The target is a Fictibacillus protein containing an FeS cluster biogenesis domain, and the sequence here may be just one domain of it. The site is an acidic loop, the strands beside it and a lysine on a nearby helix. Our binder is a 124-residue nanobody, numbered sequentially along its chain.

Target: MNIKWSGKAREAVNEWLDKKDGVLKLKYDTEGCGCLVSGISALWLVPEPEENDVLAEGADPEIYYDKTTAVFFDENLLIDTNTSGSFVLKSESQILNSRMKLFSSAQ

Starting nanobody: QVQLVESGGGLVQAGGSLRLSCAASRRISSGLPMAWFRQAPGKEREFVAKIKGSGGSTTYGDSVKGRFTISRDKGKNTVYLQMDSLKPEDTAVYYCAASRRVGAGTSPGEYNYWGQGTQVTVSS

Here is the predicted structure of the unmutated complex.
């Protein structure tokens, strides 16, 4: 799976990551914080990647994803920002999340 | 894309030593595994050694355990295989490999990037 940051999104995430430890992981979350009745994508800062995680191609900063939930995404993804400053997850064909949240794992 | 280039292969007498190097063309995330595999004529690729990016944890194939040591140069894109007490059975083409999968194990199919190989020949 290929994931790219827009220039504005890259600047925003790097500012958010400043002085924080861990790795970014794109999750498809059906439960937990921020989730509704159906699954929703989110970015998580986690202490370290897990065994089923795969490094996405193209992303700087790096993004991991769980290979078992990759079916809920498309092969080529773009992370952009909207006019309100929230993140937007896009594929070639559609917007997958127009207000994608960033979370930090409690550790 | 990442390109891997092996070096340090050659001819050595049984009981001798060799050190293989694997240089990556660009950064490989330090959290990702790198490995050595080998292939003797007429055989399938055999796992030799793996080093995890995080923590530097190492895993060895049973046939080389105690004789071979995998290591990584910190801050560099280079992995080494120190081969001691070499035997004729160690004769093979040695391949460096890297994976985008954090949990990549001992199967060649788990590795995404491969070098072209370096020949190691151990004479009696």
């Amino acid at each position: 799976m290929n994931i790219k940051w827009s220039g504005k999104a890259r600047e925003a995430v790097n500012e958010w990551l400043d002085k924080k430890d861990g790795v970014l992981k794109l999750k498809y979350d059906t439960e937990g914080c921020g989730c509704l009745v159906s699954g929703i994508s989110a970015l998580w800062l986690v202490p370290e990647p897990e065994e089923n995680d795969v490094l996405a191609e193209g992303a700087d900063p790096e993004i991991y994803y769980d290979k078992t939930t990759a079916v809920f995404f498309d092969e080529n993804l773009l992370i952009d920002t909207n006019t309100s400053g929230s993140f937007v997850l896009k594929s070639e064909s559609q917007i997958l999340n127009s207000r994608m949240k960033l979370f930090s794992s409690a550790q | 894309q990442v390109q891997l280039v092996e070096s340090g292969g050659g001819l050595v007498q049984a009981g001798g030593s060799l050190r293989l190097s694997c240089a990556a063309s660009r950064r490989i995330s330090s959290g990702l595994p790198m490995a050595w595999f080998r292939q003797a004529p007429g055989k399938e690729r055999e796992f030799v050694a793996k080093i995890k990016g995080s923590g530097g944890s190492t895993t060895y194939g049973d046939s080389v355990k105690g004789r071979f040591t995998i290591s990584r140069d910190k801050g560099k894109n280079t992995v080494y295989l120190q081969m001691d007490s070499l035997k004729p059975e160690d004769t093979a083409v040695y391949y460096c490999a890297a994976s985008r999968r954090v949990g990549a194990g001992t199967s060649p199919g788990e590795y995404n990037y491969w070098g072209q190989g370096t020949q190691v020949t151990v004479s009696s």

Every structure here is modeled, and every verdict on binding is a prediction from those models rather than a measurement. Each candidate is built from, and compared with, the best design so far, called the reference. That is initially the starting nanobody, which the model cannot place on the target with confidence.

Q: R100G removes a side chain in the nanobody's CDR3, where Arg100 has no established contacts. Is it likely to make the binder stickier?

A: No, likely less sticky. The pose remains uncertain, so contacts cannot explain the drop. The reference stays.

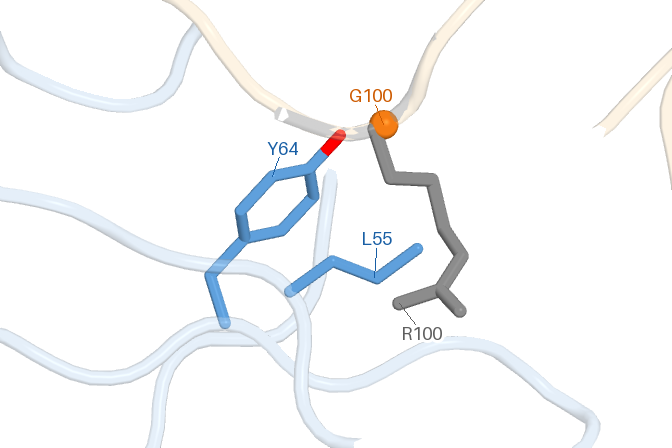
R100G near target Leu55 and Tyr64, with the old binder laid onto the new pose; in close-ups, old side chains are gray, new ones orange and target residues blue. Each close-up shows one of several predicted models, with close polar atoms joined by dashes; a bond that most other predictions lack is treated as absent in the text.

Q: G31D+S54A+G103R changes all three CDRs, at positions with no known partners. Any binding benefit?

A: None; it is a predicted liability. The binder still has no reliable placement, and no single substitution can be blamed.

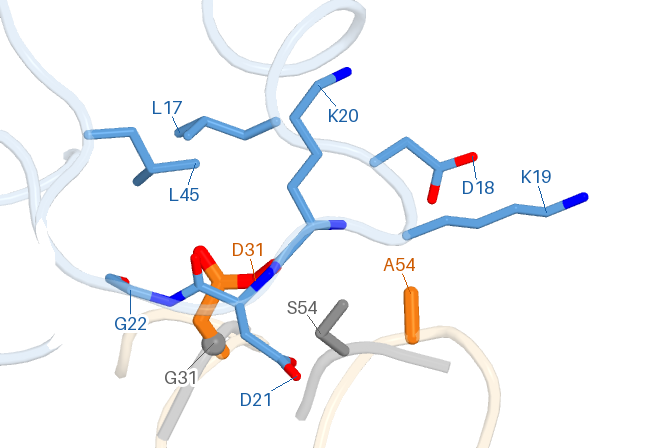
G31D and S54A near target Leu17 through Gly22 and Leu45, with the old binder laid onto the new pose.

Q: V102K puts a positive charge in CDR3, where Val102 has no defined contacts. Does it cost us anything?

A: Yes, binding is predicted to weaken. Lysine might seem suited to an acidic site, but no dependable pose emerges to tell us more.

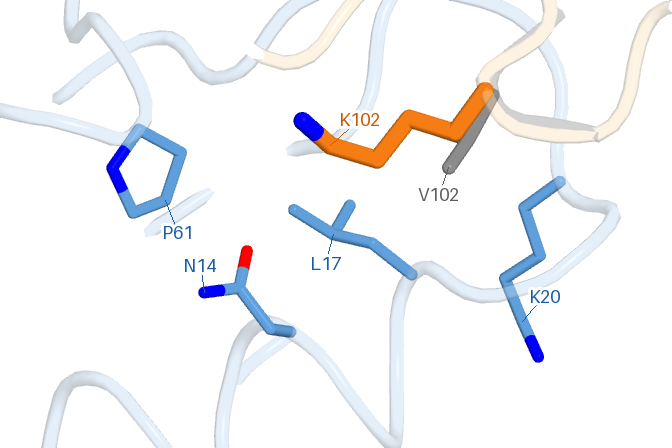
V102K near target Asn14, Leu17, Lys20 and Pro61, with the old binder laid onto the new pose.

Q: R101N+G103S puts small polar side chains at two CDR3 positions without established partners. Is a stickier binder likely?

A: Yes, likely stickier, and this candidate becomes the reference. There is now a credible pose. Binder Asn101 grazes target Asp53, Val54 and Lys67, while Ser103 rests against Glu51 and hydrogen-bonds to Lys67. Removing an arginine near that lysine may ease repulsion, though the two substitutions cannot be separated.

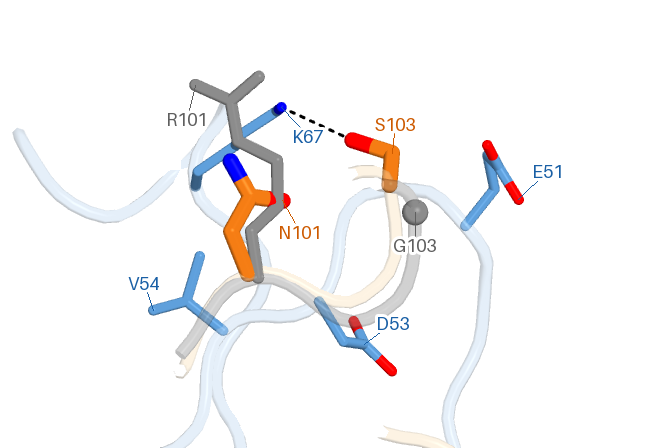
R101N+G103S beside target Glu51, Asp53, Val54 and Lys67.

Q: Binder Arg100 now hydrogen-bonds to the backbone of target Leu55 and forms a salt bridge with Glu57. Val102 lies against target Glu50, Glu51 and Asp53, pairing backbones with Asp53. Any benefit from R100G+V102K here?

A: None; it is a large predicted liability, and the reference stays. The pose becomes uncertain again. Each substitution also hurt alone in the starting design, and together they plausibly unsettle the stretch of CDR3 that pairs with the target's strand.

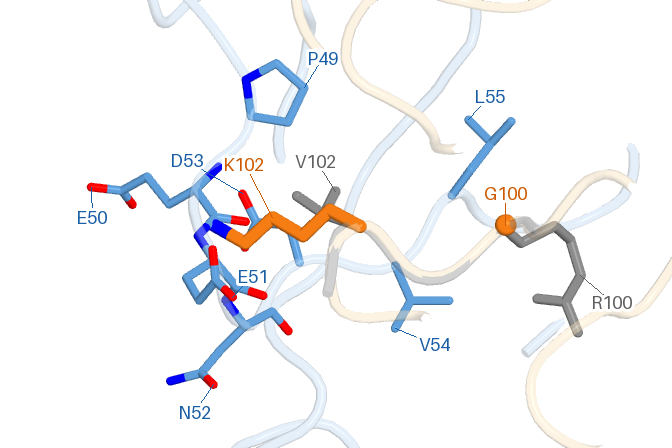
R100G+V102K beside target Pro49 through Leu55, with the variant laid onto the earlier design's pose.

Q: Binder Arg100 engages target Leu55 and Glu57, and Ser103 engages Glu51 and Lys67. Does R100Q+S103F cost us anything?

A: Yes, a great deal of predicted binding, and the model can no longer settle on a pose. Glutamine lacks arginine's charge and reach, while phenylalanine is bulky and cannot make serine's hydrogen bond. Either could be responsible.

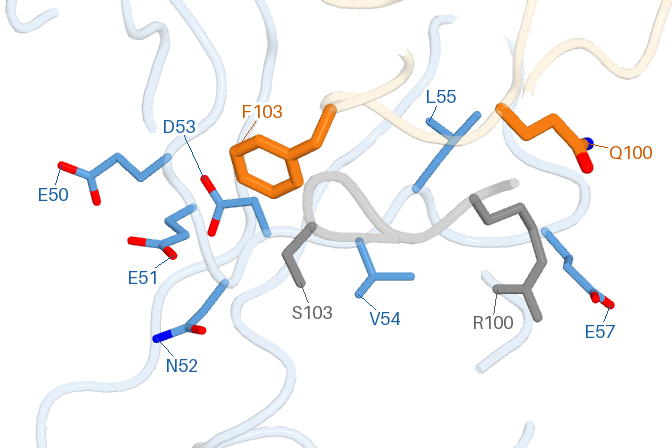
R100Q+S103F beside target Glu50 through Leu55 and Glu57.

Q: In CDR1, Gly31 has no consistent partner. Binder Val102 lies along the acidic loop, and Ser103 bonds to target Lys67. Is G31H+V102I+S103G likely to make the binder stickier?

A: Yes, likely much stickier, and it becomes the reference. His31 meets target Glu48 and Pro49. Ile102 keeps valine's contacts and adds target Pro49 and Tyr64, while Gly103 makes a backbone hydrogen bond with Glu51. Binder Leu32 loses touch with Tyr64. Fuller packing and longer backbone pairing probably outweigh the lost contacts, but the credit belongs to the trio.

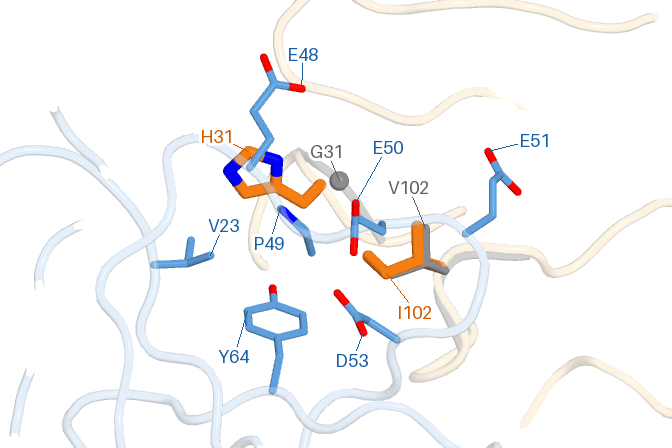
G31H and V102I among target Val23, Glu48 through Glu51, Asp53 and Tyr64.

Q: Binder Asn101 only brushes target Glu51, Asp53, Val54 and Lys67. Any benefit from N101L?

A: Yes, a predicted benefit, and the reference now carries it. Leu101 settles against target Asn52, Val54 and Lys67. Polar residues have nonpolar parts too, and leucine probably covers lysine's carbon chain and the neighboring valine better than asparagine does.

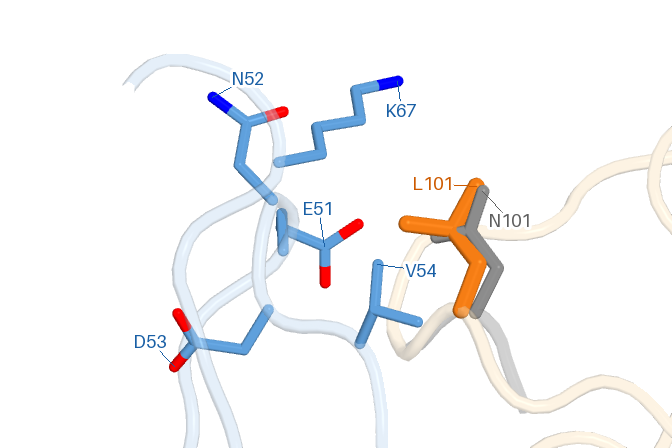
N101L beside target Glu51 through Val54 and Lys67.

Q: Leu32 in CDR1 leans on target Leu55. Does L32Y cost us anything?

A: Yes, the predicted loss is large, so leucine stays. Tyr32 still touches Leu55, and binder Arg100 even gains a salt bridge to Glu57 that the current reference lacks. The contacts don't explain the loss, though the larger ring may fit poorly.

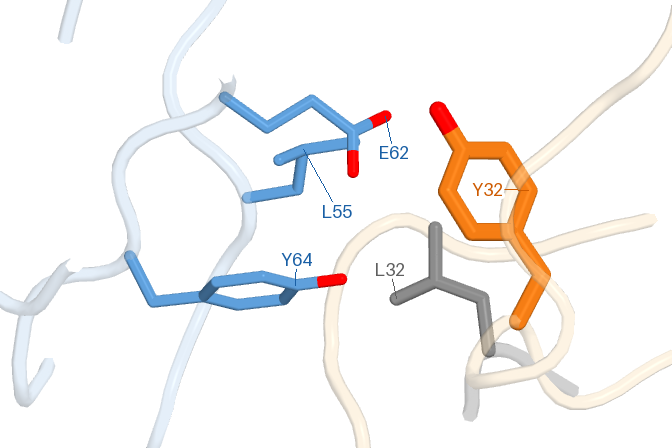
L32Y near target Leu55, Glu62 and Tyr64.

Q: Binder Gly103 pairs backbones with target Glu51. Is G103R likely to add stickiness?

A: No, it is likely less sticky. Arg103 keeps that bond, packs against Glu51 and hydrogen-bonds to Asn52. However, its charge sits near target Lys67, and binder Leu101 loses contact with that lysine. These penalties may outweigh the additions.

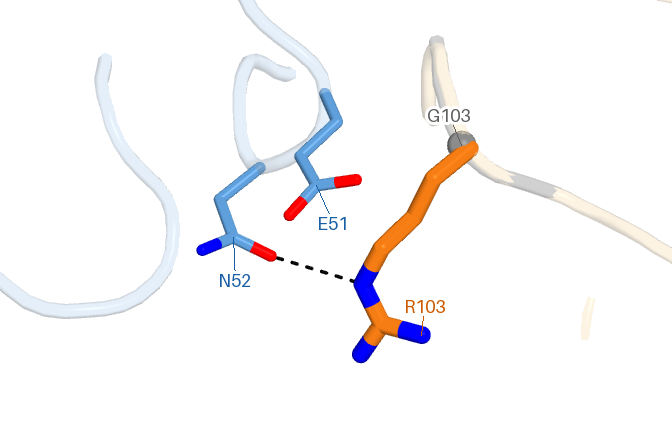
G103R beside target Glu51 and Asn52.

Q: Binder Arg100 lies across target Val54, Leu55 and Glu57, bonding to Leu55's backbone through both its own backbone and its side chain. Any benefit from R100M?

A: None; it is a predicted liability. Met100 keeps the backbone pairing and the packing against Leu55 but loses the rest, while binder Tyr113 picks up a hydrogen bond to Glu57. A long side chain apparently needs arginine's polar, charged tip to do the whole job.

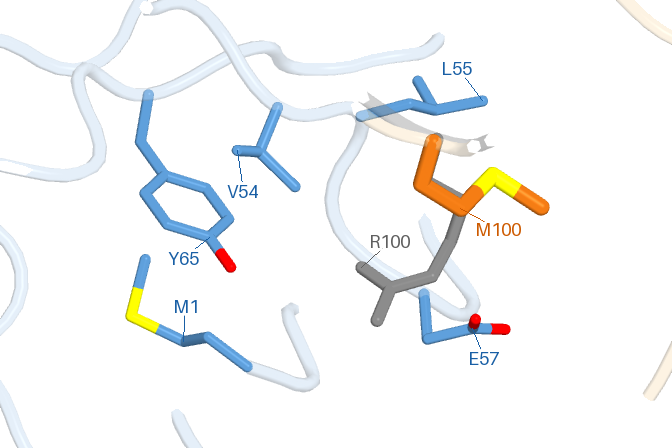
R100M near target Met1, Val54, Leu55, Glu57 and Tyr65.

Q: Binder Leu101 sits against target Asn52, Val54 and Lys67. Ile102 nestles between the acidic loop and Tyr64, pairing backbones with Asp53. Does L101Y+I102P cost us anything?

A: Yes, predicted binding falls sharply, and the pose is no longer reliable. Proline has no backbone NH to donate, so it could break the pairing with Asp53. Tyrosine's bulk may also contribute.

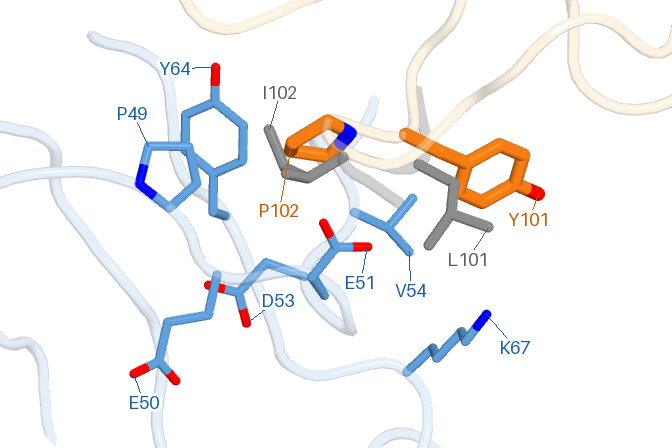
L101Y+I102P among target Pro49 through Glu51, Asp53, Val54, Tyr64 and Lys67.

Q: Ser29 in CDR1 hydrogen-bonds to target Tyr64. In CDR2, Lys52 forms a salt bridge with target Glu51, and Ser54 skims Glu48. Is S29G+K52I+S54K likely to be stickier?

A: No, likely less sticky. Gly29 merely grazes target Glu62, and neither Ile52 nor Lys54 finds a lasting partner. Losing the hydrogen bond and salt bridge is a plausible cause, although their shares are unknown.

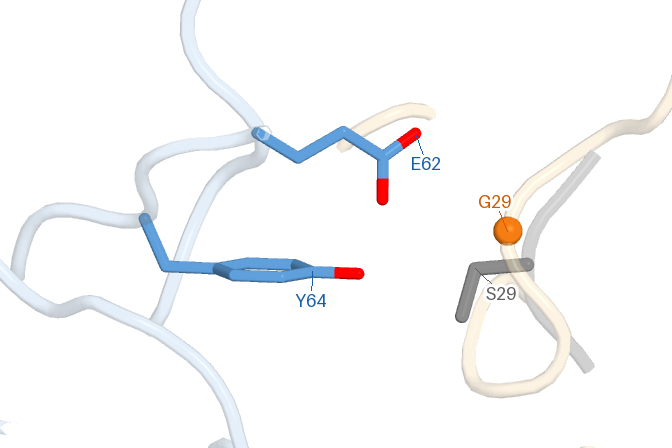
S29G near target Glu62 and Tyr64.

Q: Binder His31 rests on target Pro49. Any benefit from H31M?

A: No predicted benefit and no real harm, so the reference keeps histidine. Met31 also rests on Pro49, and binder Arg100 gains the Glu57 salt bridge. This contact seems not to require a ring.

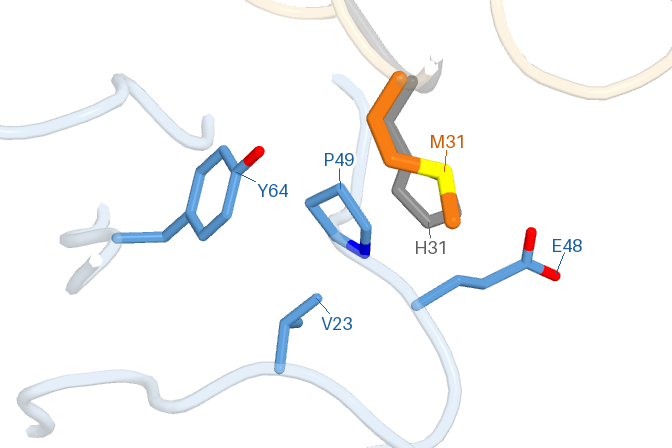
H31M near target Val23, Glu48, Pro49 and Tyr64.

Q: Binder Leu32 contacts target Leu55, and Tyr113 in CDR3 only just reaches Glu57. Does L32Y+Y113F cost us anything?

A: Yes, much predicted binding is lost. Tyr32 still meets Leu55, but Phe113 has no consistent contact. Binder His31 gains target Val23, while Arg100 loses Val54 and its side-chain bond to Leu55. L32Y was very costly alone, so it could account for the drop.

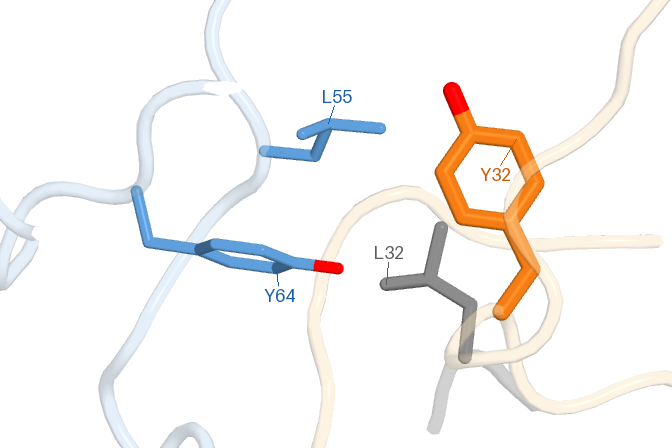
L32Y beside target Leu55 and Tyr64.

Q: Binder His31 touches target Pro49, Leu101 covers Asn52, Val54 and Lys67, and Ile102 lies between the acidic loop and Tyr64. Is H31S+L101I+I102V likely to be stickier?

A: No, likely less sticky, even though binder Arg100 gains the Glu57 salt bridge. Ser31 and Val102 keep their predecessors' partners, but Ile101 makes only glancing contact with target Glu51, Asp53, Val54 and Lys67. Isoleucine branches closer to the backbone than leucine and may fit less well, though this candidate does not isolate it.

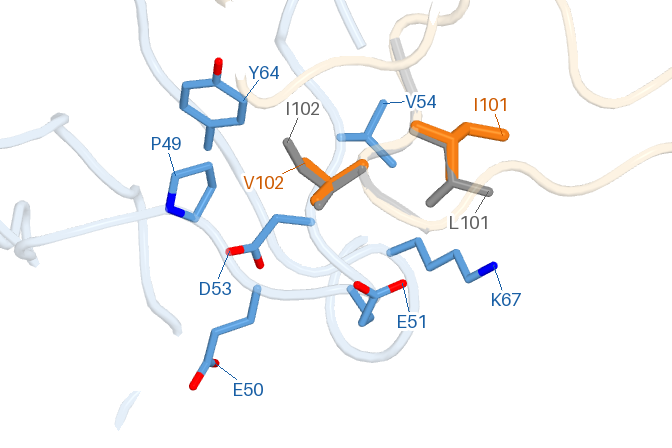
L101I and I102V among target Pro49 through Glu51, Asp53, Val54, Tyr64 and Lys67.

Q: Binder Gly103 holds target Glu51 through its backbone alone. Any benefit from adding a methyl group with G103A?

A: None; it is a large predicted liability. Ala103 keeps the bond and packs against Glu51, and binder Arg100 gains the Glu57 salt bridge. But binder Lys52 loses its salt bridge to Glu51, and Leu101 slips off Asn52. Glycine may allow a backbone shape that suits these neighbors. Size alone is no explanation, since arginine did less harm here.

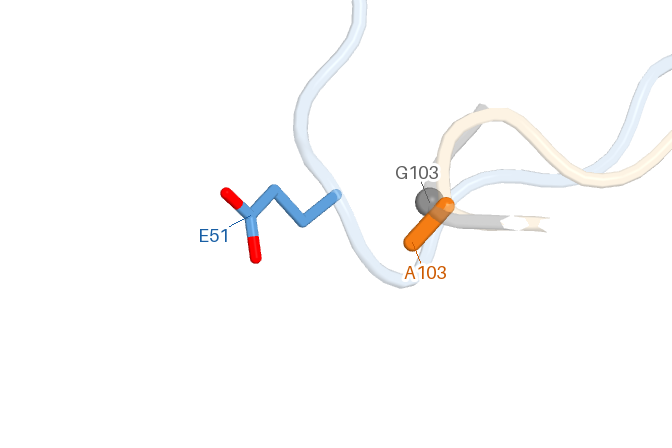
G103A beside target Glu51.

The best design overall is the reference established by N101L. It differs from the start by G31H+R101L+V102I, with position 103 back at glycine. It has a confidently modeled interface and is predicted to bind far better than the starting nanobody.

Final nanobody: QVQLVESGGGLVQAGGSLRLSCAASRRISSHLPMAWFRQAPGKEREFVAKIKGSGGSTTYGDSVKGRFTISRDKGKNTVYLQMDSLKPEDTAVYYCAASRLIGAGTSPGEYNYWGQGTQVTVSS

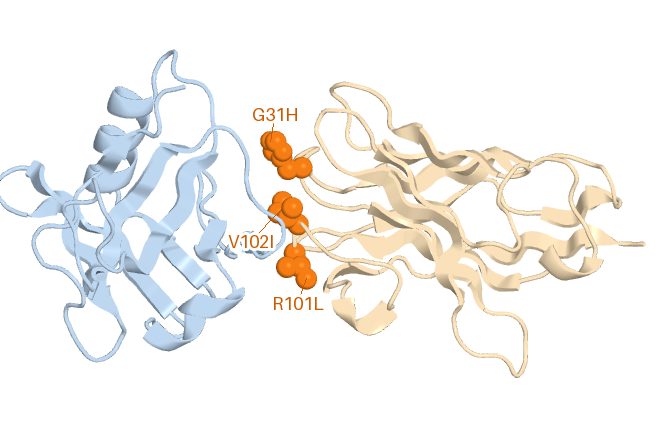
The final complex, with the target pale blue, the binder pale orange and side chains that differ from the start shown as orange spheres.

So what does this target want? The predictions favor a CDR3 whose backbone pairs with target Leu55, Asp53 and Glu51, using binder positions 100, 102 and 103. They favor arginine at 100 for its reach and hydrogen bonding, leucine at 101 against target Val54 and Lys67, a branched nonpolar residue such as isoleucine at 102 against Pro49 and Tyr64, and glycine at 103.

Around that core, the models prefer leucine at binder position 32 and accept histidine or methionine at 31. Binder Ser29's hydrogen bond to target Tyr64 and binder Lys52's salt bridge to Glu51 look worth keeping, though they were only tested together.

The predictions argue against replacing Arg100, against tyrosine at 32, lysine or proline at 102, and alanine or arginine at 103. They also give little reason to add positive charge just because the site is acidic: the salt bridge to target Glu57 appears in several candidates expected to bind more weakly, and the best design does without it.